Interviewer: The target is bacterial large ribosomal subunit protein uL24: MGMRIKKDDTVKVISGEYKGKIGKVLKTLPKEGKVIIEGVNFTKRHQRPTNQYREGGIIEREAPIYACKVMVVCPNCDKPTRVGHKKLESGEKVRVCKKCGEIIDKV

The starting antibody Fv, numbered sequentially along each chain, is: VH: EVQLVQSGAEVKKPGESLKISCKGSGYTDEYLRIGWVRQMPGKGLEWMGVIAIGLGRTRYSPSFQGQVTISADKSISTAYLQWSSLKASDTAMYYCARYSTGDGPGEDYAGMDVWGKGTTVTVSS VL: QSVLTQPPSASGTPGQRVTISCSGSSSNIGINNVYWYQQLPGTAPKLFIYRNSNRPSGVPDRFSGSKSGTSASLAISGLRSEDEADYYCAAQDSSLSAFVFGTGTKVTVL

Predicted starting complex, target first:
Amino acid sequence: MGMRIKKDDTVKVISGEYKGKIGKVLKTLPKEGKVIIEGVNFTKRHQRPTNQYREGGIIEREAPIYACKVMVVCPNCDKPTRVGHKKLESGEKVRVCKKCGEIIDKV
Amino acid sequence: EVQLVQSGAEVKKPGESLKISCKGSGYTDEYLRIGWVRQMPGKGLEWMGVIAIGLGRTRYSPSFQGQVTISADKSISTAYLQWSSLKASDTAMYYCARYSTGDGPGEDYAGMDVWGKGTTVTVSS
Amino acid sequence: QSVLTQPPSASGTPGQRVTISCSGSSSNIGINNVYWYQQLPGTAPKLFIYRNSNRPSGVPDRFSGSKSGTSASLAISGLRSEDEADYYCAAQDSSLSAFVFGTGTKVTVL
């Protein structure tokens, strides 16, 4: 599967309620086509008392948003970009910034 | 027209702090990225790091990580290079440079295309 | 050890072709674009080649860049006295997550 967005990417939300927000990808959910982004799409939920949360109550956590609503921010040119792919001589596939042409992934 | 204006020459003693500046002009803040390059007397160019002023994101060369601080003031499109305790080996010319900011094909690249005139820093006991 | 290695010097007479090599690795030149900078004595560097072979406006077409494998080359056709300068290759290194300059080549016009 060609992953457009990976954990630890910086991304920009380009559509929807959170348009303009920038954050780090905490987790990808490939089967749902979604990602979880630090500081984006907080939802409230009731936390029942547990050993870890003895008083319980309402907590906020980042919820998934659709991956199609975000673009990768290239670490080399610092712009939101579409990504291409390049296959290395080792056979490994890496992502290429379609704006500046540099490799996005650490190798 | 894009221009980078660097602060004036500095003569310092070991152990002193220093903050030098690089002011950009003629372009929008959200696209301005400033790199810092050291050139020791008679030596080659060394990339120190980069800051995207609009994003506030900084990246350092491994050789300079923890040795200097790169920062910016977005309101005046100015980048800074800072030492908490200078050493004699910090004696060098320090350039700032702007990265490409174009939107079209072939205008986007990871090269520094506009350079300041440099700030000479001399550290001697 | 320098990441991008260049010969310390190169020379030619006016009108000659001079080439400058830049030796890198699979983590930099092998997968990323190459840039070349000219530094005239006492001045700031100036970008001469970007994205391997492109010239910014104002750079004469007698300057050309190329790369093959993990090495790159800058060629100066029709060498002129004003070309006497230091020349640096540069590239992103995707292992170091850093931009790196070559060791530099002083070009002398005889």
């Amino acid at each position: 599967m060609g992953m457009r967005i990976k954990k630890d990417d910086t991304v920009k939300v380009i559509s929807g309620e959170y348009k303009g927000k920038i954050g780090k990808v905490l987790k990808t959910l490939p089967k749902e086509g979604k990602v979880i982004i630090e500081g984006v799409n907080f939802t409230k939920r009731h936390q029942r008392p547990t050993n870890q949360y003895r008083e319980g109550g309402i907590i906020e956590r980042e919820a998934p948003i659709y991956a199609c609503k975000v673009m990768v921010v290239c670490p080399n040119c610092d712009k939101p970009t579409r990504v291409g792919h390049k296959k290395l001589e080792s056979g490994e596939k890496v992502r290429v910034c379609k704006k500046c042409g540099e490799i996005i992934d650490k190798v | 027209e894009v221009q980078l204006v660097q602060s004036g020459a500095e003569v310092k003693k070991p152990g002193e702090s220093l903050k030098i500046s690089c002011k950009g002009s003629g372009y929008t803040d959200e696209y301005l990225r400033i790199g810092w390059v050291r050139q020791m007397p008679g030596k080659g160019l060394e990339w120190m790091g980069v800051i995207a002023i609009g994003l506030g994101r900084t990246r350092y060369s491994p050789s300079f990580q923890g040795q200097v601080t790169i920062s910016a003031d977005k309101s005046i499109s100015t980048a800074y290079l800072q030492w908490s305790s200078l050493k004699a080996s910090d004696t060098a010319m320090y350039y700032c440079a702007r990265y490409s900011t174009g939107d079209g094909p072939g205008e986007d690249y990871a090269g520094m295309d506009v350079w300041g005139k440099g700030t000479t820093v001399t550290v001697s006991s | 050890q320098s990441v991008l290695t260049q010969p310390p010097s190169a020379s030619g007479t006016p009108g000659q072709r001079v080439t400058i090599s830049c030796s890198g690795s699979s983590s930099n030149i092998g997968i990323n674009n190459v840039y070349w900078y000219q530094q005239l004595p006492g001045t700031a560097p100036k970008l001469f080649i970007y994205r391997n072979s492109n010239r910014p406006s104002g750079v004469p077409d007698r300057f050309s860049g190329s790369k093959s494998g993990t090495s790159a080359s800058l060629a100066i056709s029709g060498l002129r006295s004003e070309d006497e300068a230091d020349y640096y290759c540069a590239a992103q290194d995707s292992s170091l997550s850093a931009f790196v300059f070559g060791t530099g080549t002083k070009v002398t016009v005889l």

Where do they meet?

Designer: Mainly at two target loop stretches, Cys74 to Lys79 and Lys99 to Val107, plus the strand residues Lys86 and Leu88. All structures and outcomes here are computed, and none has been checked by experiment.

Interviewer: What comes of light-chain Ser27 to Glu with light-chain Ser94 to Gly?

Designer: Predicted affinity falls sharply. Ser27 originally grazes target Val107, and Ser94 forms a backbone hydrogen bond with it. Glycine might loosen that backbone, but the variant has no reliable pose, and either edit could be responsible.

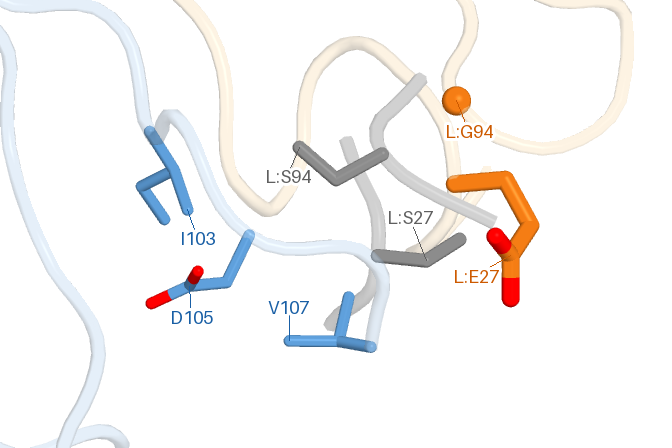
Light-chain Ser94 to Gly and Ser27 to Glu near target Ile103, Asp105 and Val107, with old side chains gray, new ones orange and target residues blue. Only one of the repeated predictions is pictured each time, with dashes for its possible hydrogen bonds; only those that persist from model to model count as bonds in the text.

Interviewer: And heavy-chain Arg33 to Val with light-chain Tyr35 to Lys?

Designer: Predicted affinity holds about level. Valine gives up arginine's salt bridge to target Asp78 and hydrogen bonds to the Asn76 and Cys77 backbone, resting against Asp78 and Lys79 instead. Lysine replaces tyrosine's hydrogen bond to target Glu102 with a salt bridge. Gains and losses may cancel, and neither edit is kept.

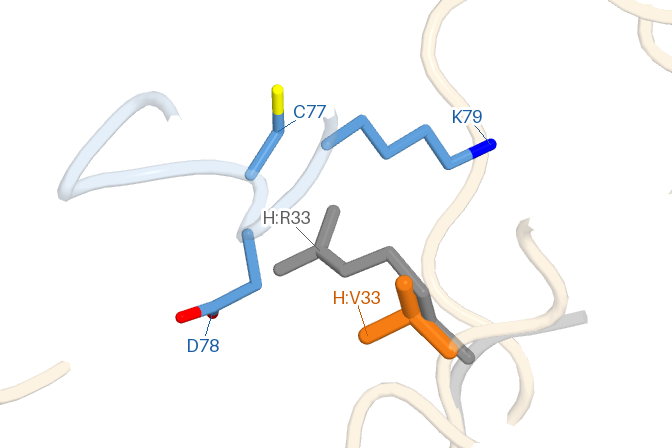
Heavy-chain Arg33 to Val near target Cys77, Asp78 and Lys79, with the old binder laid onto the new pose.

Interviewer: What about heavy-chain Arg33 to Gln with light-chain Arg51 to Lys?

Designer: The pair is expected to reduce affinity greatly, and its placement is uncertain. Arg51 normally hydrogen bonds to the target Lys99 backbone, which lysine may reach less well. Arg33's salt bridge goes too, though the valine variant manages without it.

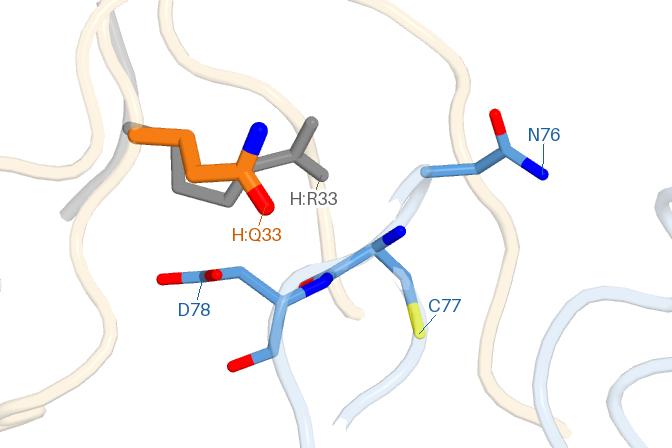
Heavy-chain Arg33 to Gln near target Asn76, Cys77 and Asp78.

Interviewer: Heavy-chain Arg57 to Met with heavy-chain Asp108 to Tyr?

Designer: Predicted affinity falls. Methionine lies against target Thr10 and Val73 but cannot reproduce arginine's salt bridge to Asp78 or hydrogen bonds to Thr10 and the Cys74 backbone. Asp108 pairs with target Lys79 and touches Lys99, whereas tyrosine finds no lasting partner. Either loss could matter.

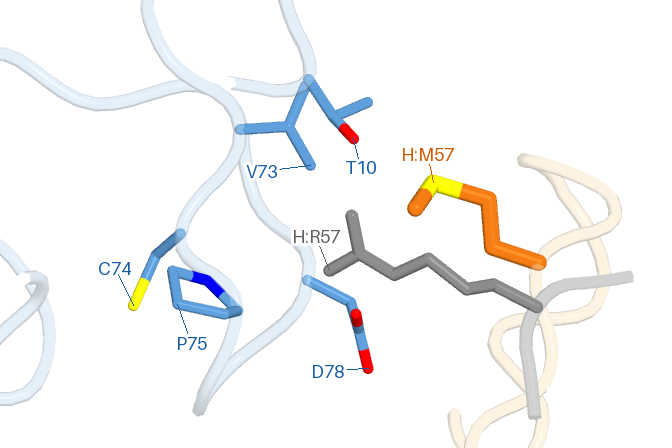
Heavy-chain Arg57 to Met near target Thr10, Val73, Cys74, Pro75 and Asp78.

Interviewer: How does light-chain Arg51 to Tyr fare?

Designer: It is expected to reduce affinity, and no dependable pose emerges. As a lone edit, it suggests that arginine's hydrogen bond to the target Lys99 backbone is useful and that a rigid ring substitutes poorly.

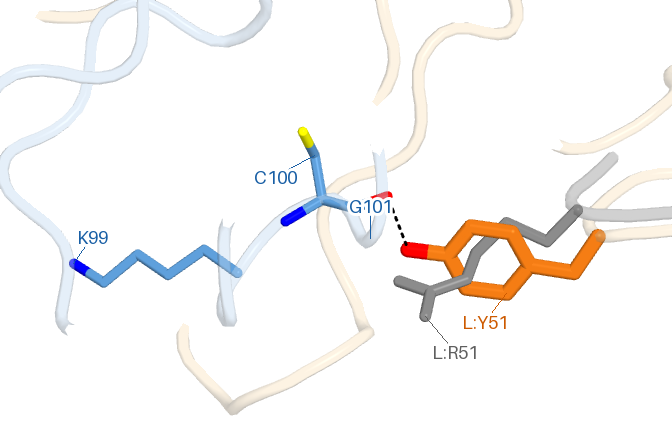
Light-chain Arg51 to Tyr near target Lys99, Cys100 and Gly101.

Interviewer: Heavy-chain Ala52 to Val with heavy-chain Gly102 to Glu?

Designer: Predicted affinity falls a long way. Ala52 sits against target Asp78, and the binder's Gly102 backbone hydrogen bonds to target Lys79. Larger side chains may crowd this loop, but without a trustworthy pose that is only an inference.

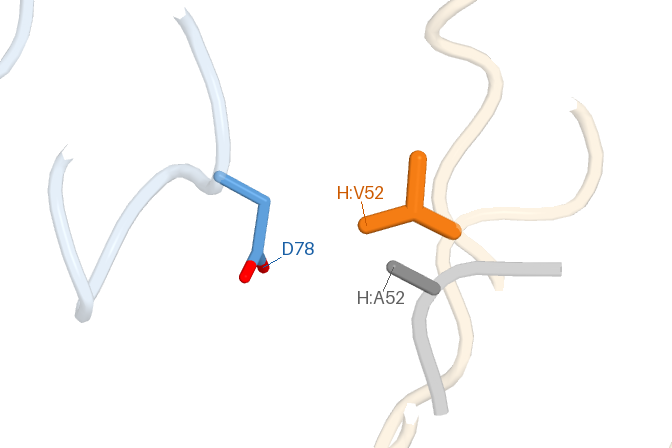
Heavy-chain Ala52 to Val near target Asp78.

Interviewer: What happens with heavy-chain Arg59 to Asn and light-chain Tyr35 to Phe?

Designer: Predicted affinity barely moves. The shorter asparagine loses the hydrogen bond to the target Pro75 backbone, and phenylalanine, lacking a hydroxyl, only brushes target Glu102. Both bonds seem dispensable, but the starting design remains the running best.

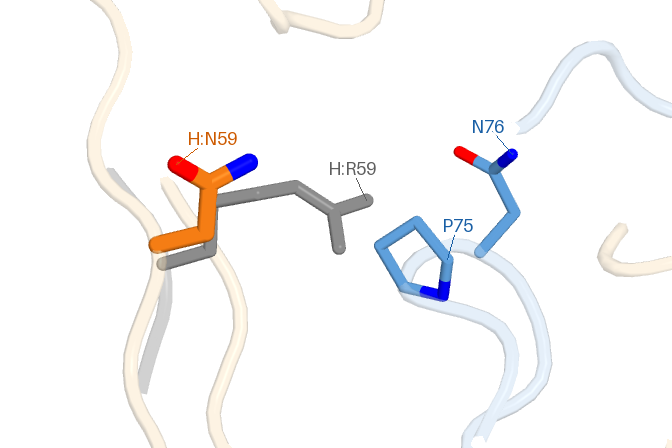
Heavy-chain Arg59 to Asn near target Pro75 and Asn76.

Interviewer: And heavy-chain Asp108 to Gly with light-chain Ser95 to Lys?

Designer: Predicted affinity rises, making this the running best. Glycine surrenders the salt bridge to target Lys79 and just skims Lys99 and Cys100. Lysine, like serine, hardly meets target Lys106 and Val107, though light-chain Ser94 now nestles against Val107. These contacts don't clearly explain the gain or single out either edit.

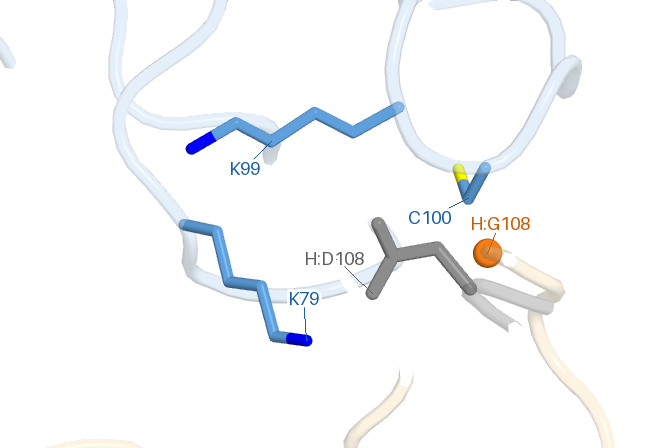
Heavy-chain Asp108 to Gly near target Lys79, Lys99 and Cys100.

Interviewer: What does light-chain Asn33 to Thr do?

Designer: It is expected to enhance affinity, and is carried forward. Threonine keeps the packing and the backbone and side-chain hydrogen bonds with target Glu102, while dropping those to the Cys100 and Gly101 backbone. Its branched side chain may steady the binder's loop, since no new contact accounts for the gain.

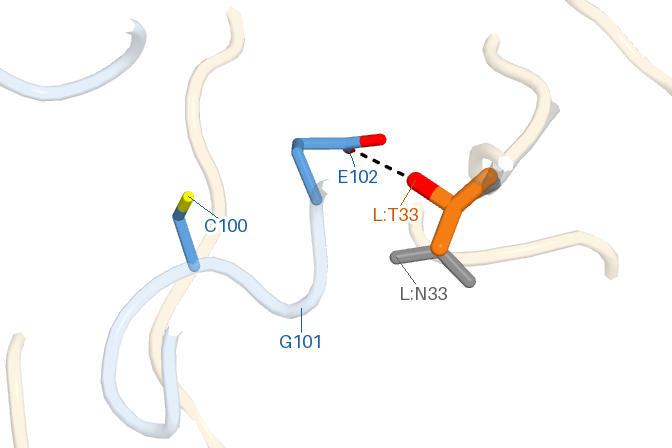
Light-chain Asn33 to Thr near target Cys100, Gly101 and Glu102.

Interviewer: Heavy-chain Arg33 to Leu with light-chain Ile31 to Leu?

Designer: Predicted affinity rises, and both edits join the running best. Leu33 keeps arginine's packing against target Cys77 and Asp78 without its polar bonds, while heavy-chain Ala110 gains contact with target Asn76. Leu31, like isoleucine, covers the hydrophobic target residues Leu88, Ile103 and Val107, its backbone bonded to Lys86. A better nonpolar fit at either position is plausible.

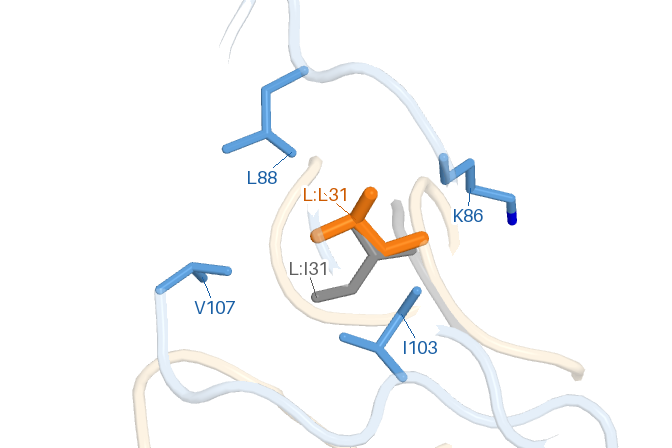
Light-chain Ile31 to Leu near target Lys86, Leu88, Ile103 and Val107.

Interviewer: What about heavy-chain Leu55 to Glu?

Designer: Predicted affinity falls steeply. Glutamate still touches target Ile22, as leucine does, but brings a negative charge close to target Asp78. Repulsion probably outweighs a new backbone hydrogen bond between heavy-chain Gly108 and target Lys99.

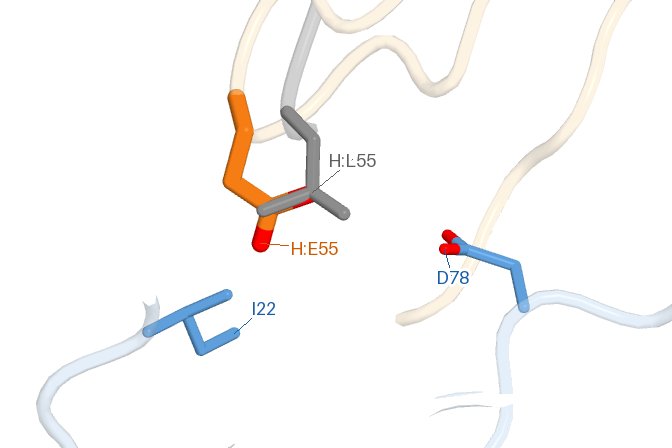
Heavy-chain Leu55 to Glu near target Ile22 and Asp78.

Interviewer: Light-chain Gln92 to His with light-chain Lys95 to Ser?

Designer: Predicted affinity is essentially unchanged, so the running best stands. Histidine keeps glutamine's contact with target Asn76 and also reaches Glu102. Position 95 stays on the fringe of target Lys106 and Val107 with either side chain.

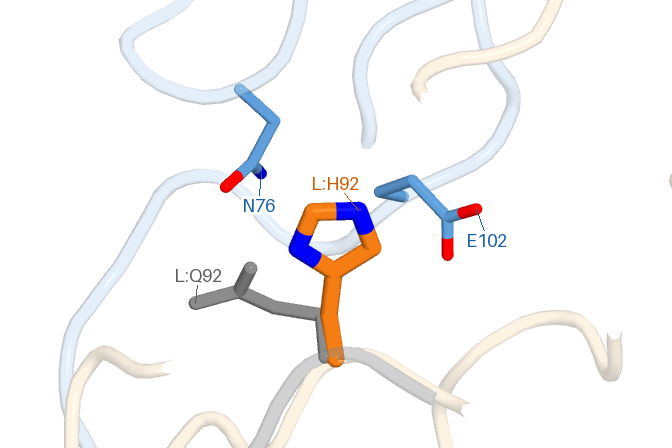
Light-chain Gln92 to His near target Asn76 and Glu102.

Interviewer: And heavy-chain Ala52 to Thr with light-chain Gln92 to Asp?

Designer: Together they are expected to reduce affinity severely, leaving the pose unresolved. Threonine adds a branch where alanine lightly touches target Asp78. Aspartate replaces the glutamine against target Asn76, possibly putting negative charge near Glu102. Crowding or repulsion could be the cause.

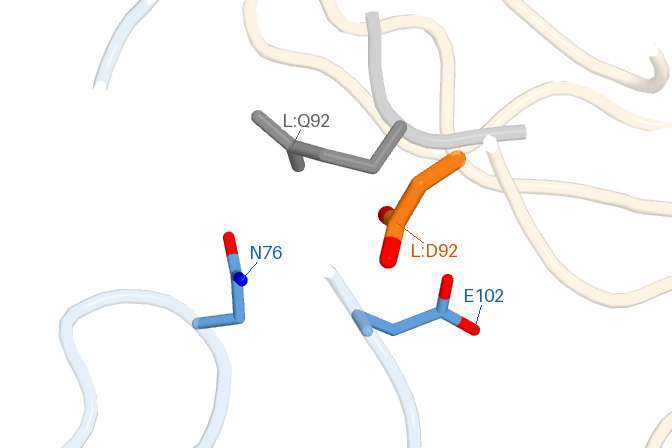
Light-chain Gln92 to Asp near target Asn76 and Glu102.

Interviewer: Heavy-chain Tyr31 to Asp with heavy-chain Asp103 to Gly?

Designer: Predicted affinity falls heavily, with no credible pose. Tyr31's ring lies against target Lys79, which the binder's Asp103 only grazes in the running best. Losing the ring may matter, though glycine could also unsettle its loop.

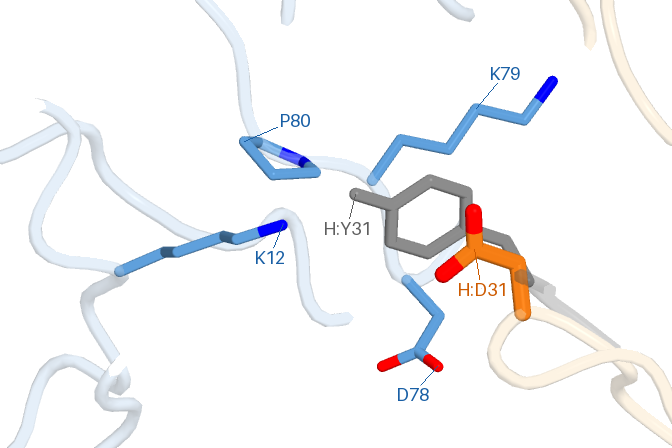
Heavy-chain Tyr31 to Asp near target Lys12, Asp78, Lys79 and Pro80, with the variant laid onto the earlier design's pose.

Interviewer: How about heavy-chain Tyr31 to Ser with light-chain Asn32 to Asp?

Designer: Predicted affinity again falls sharply, and the pose is uncertain. Serine also removes the ring from target Lys79. Asn32 touches target Ile103 and hydrogen bonds to its backbone, and aspartate lacks asparagine's side-chain donor. Both Tyr31 variants point to the ring, but neither isolates it.

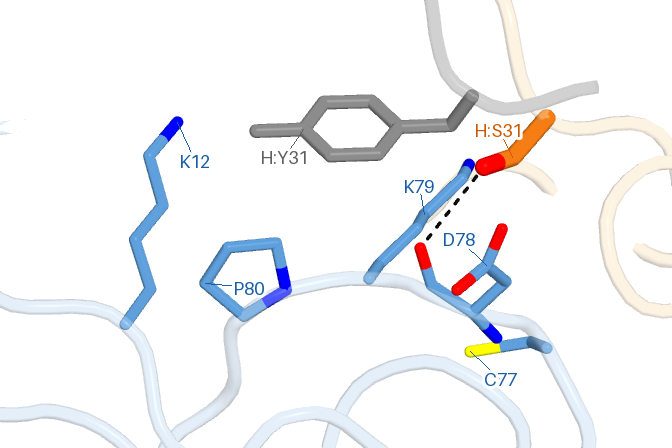
Heavy-chain Tyr31 to Ser near target Lys12, Cys77, Asp78, Lys79 and Pro80.

Interviewer: Which design is best overall?

Designer: The one with heavy-chain Leu33 and Gly108 and light-chain Leu31, Thr33 and Lys95. Its predicted affinity is far above the start's, with a confidently modelled interface: VH: EVQLVQSGAEVKKPGESLKISCKGSGYTDEYLLIGWVRQMPGKGLEWMGVIAIGLGRTRYSPSFQGQVTISADKSISTAYLQWSSLKASDTAMYYCARYSTGDGPGEGYAGMDVWGKGTTVTVSS VL: QSVLTQPPSASGTPGQRVTISCSGSSSNIGLNTVYWYQQLPGTAPKLFIYRNSNRPSGVPDRFSGSKSGTSASLAISGLRSEDEADYYCAAQDSKLSAFVFGTGTKVTVL

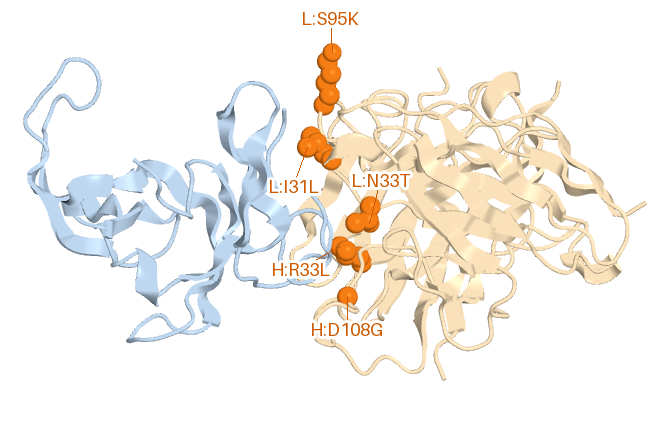
The final complex, with the target pale blue, the binder pale orange and side chains that differ from the start as orange spheres.

Interviewer: What does this target want from a binder?

Designer: Around target Cys77, Asp78 and Lys79, the predictions favor heavy-chain leucines at 33 and 55, a ring at 31, arginine at 57 to pair with Asp78, and small residues at 52, 102 and 108. On the light chain, they favor Leu31 over the target's hydrophobic patch, Asn32 at Ile103, Thr33 at Glu102, Arg51 at the Lys99 backbone and Ser94 at Val107. The evidence is most direct for heavy-chain Leu55 and light-chain Thr33 and Arg51, since the rest comes from paired edits.

They disfavor negative charge beside target Asp78 and tyrosine at light-chain 51, and more tentatively, branching at heavy-chain 52 or acids at light-chain 32 and 92. Preserving every salt bridge appears unnecessary, provided the nonpolar fit and key backbone hydrogen bonds remain.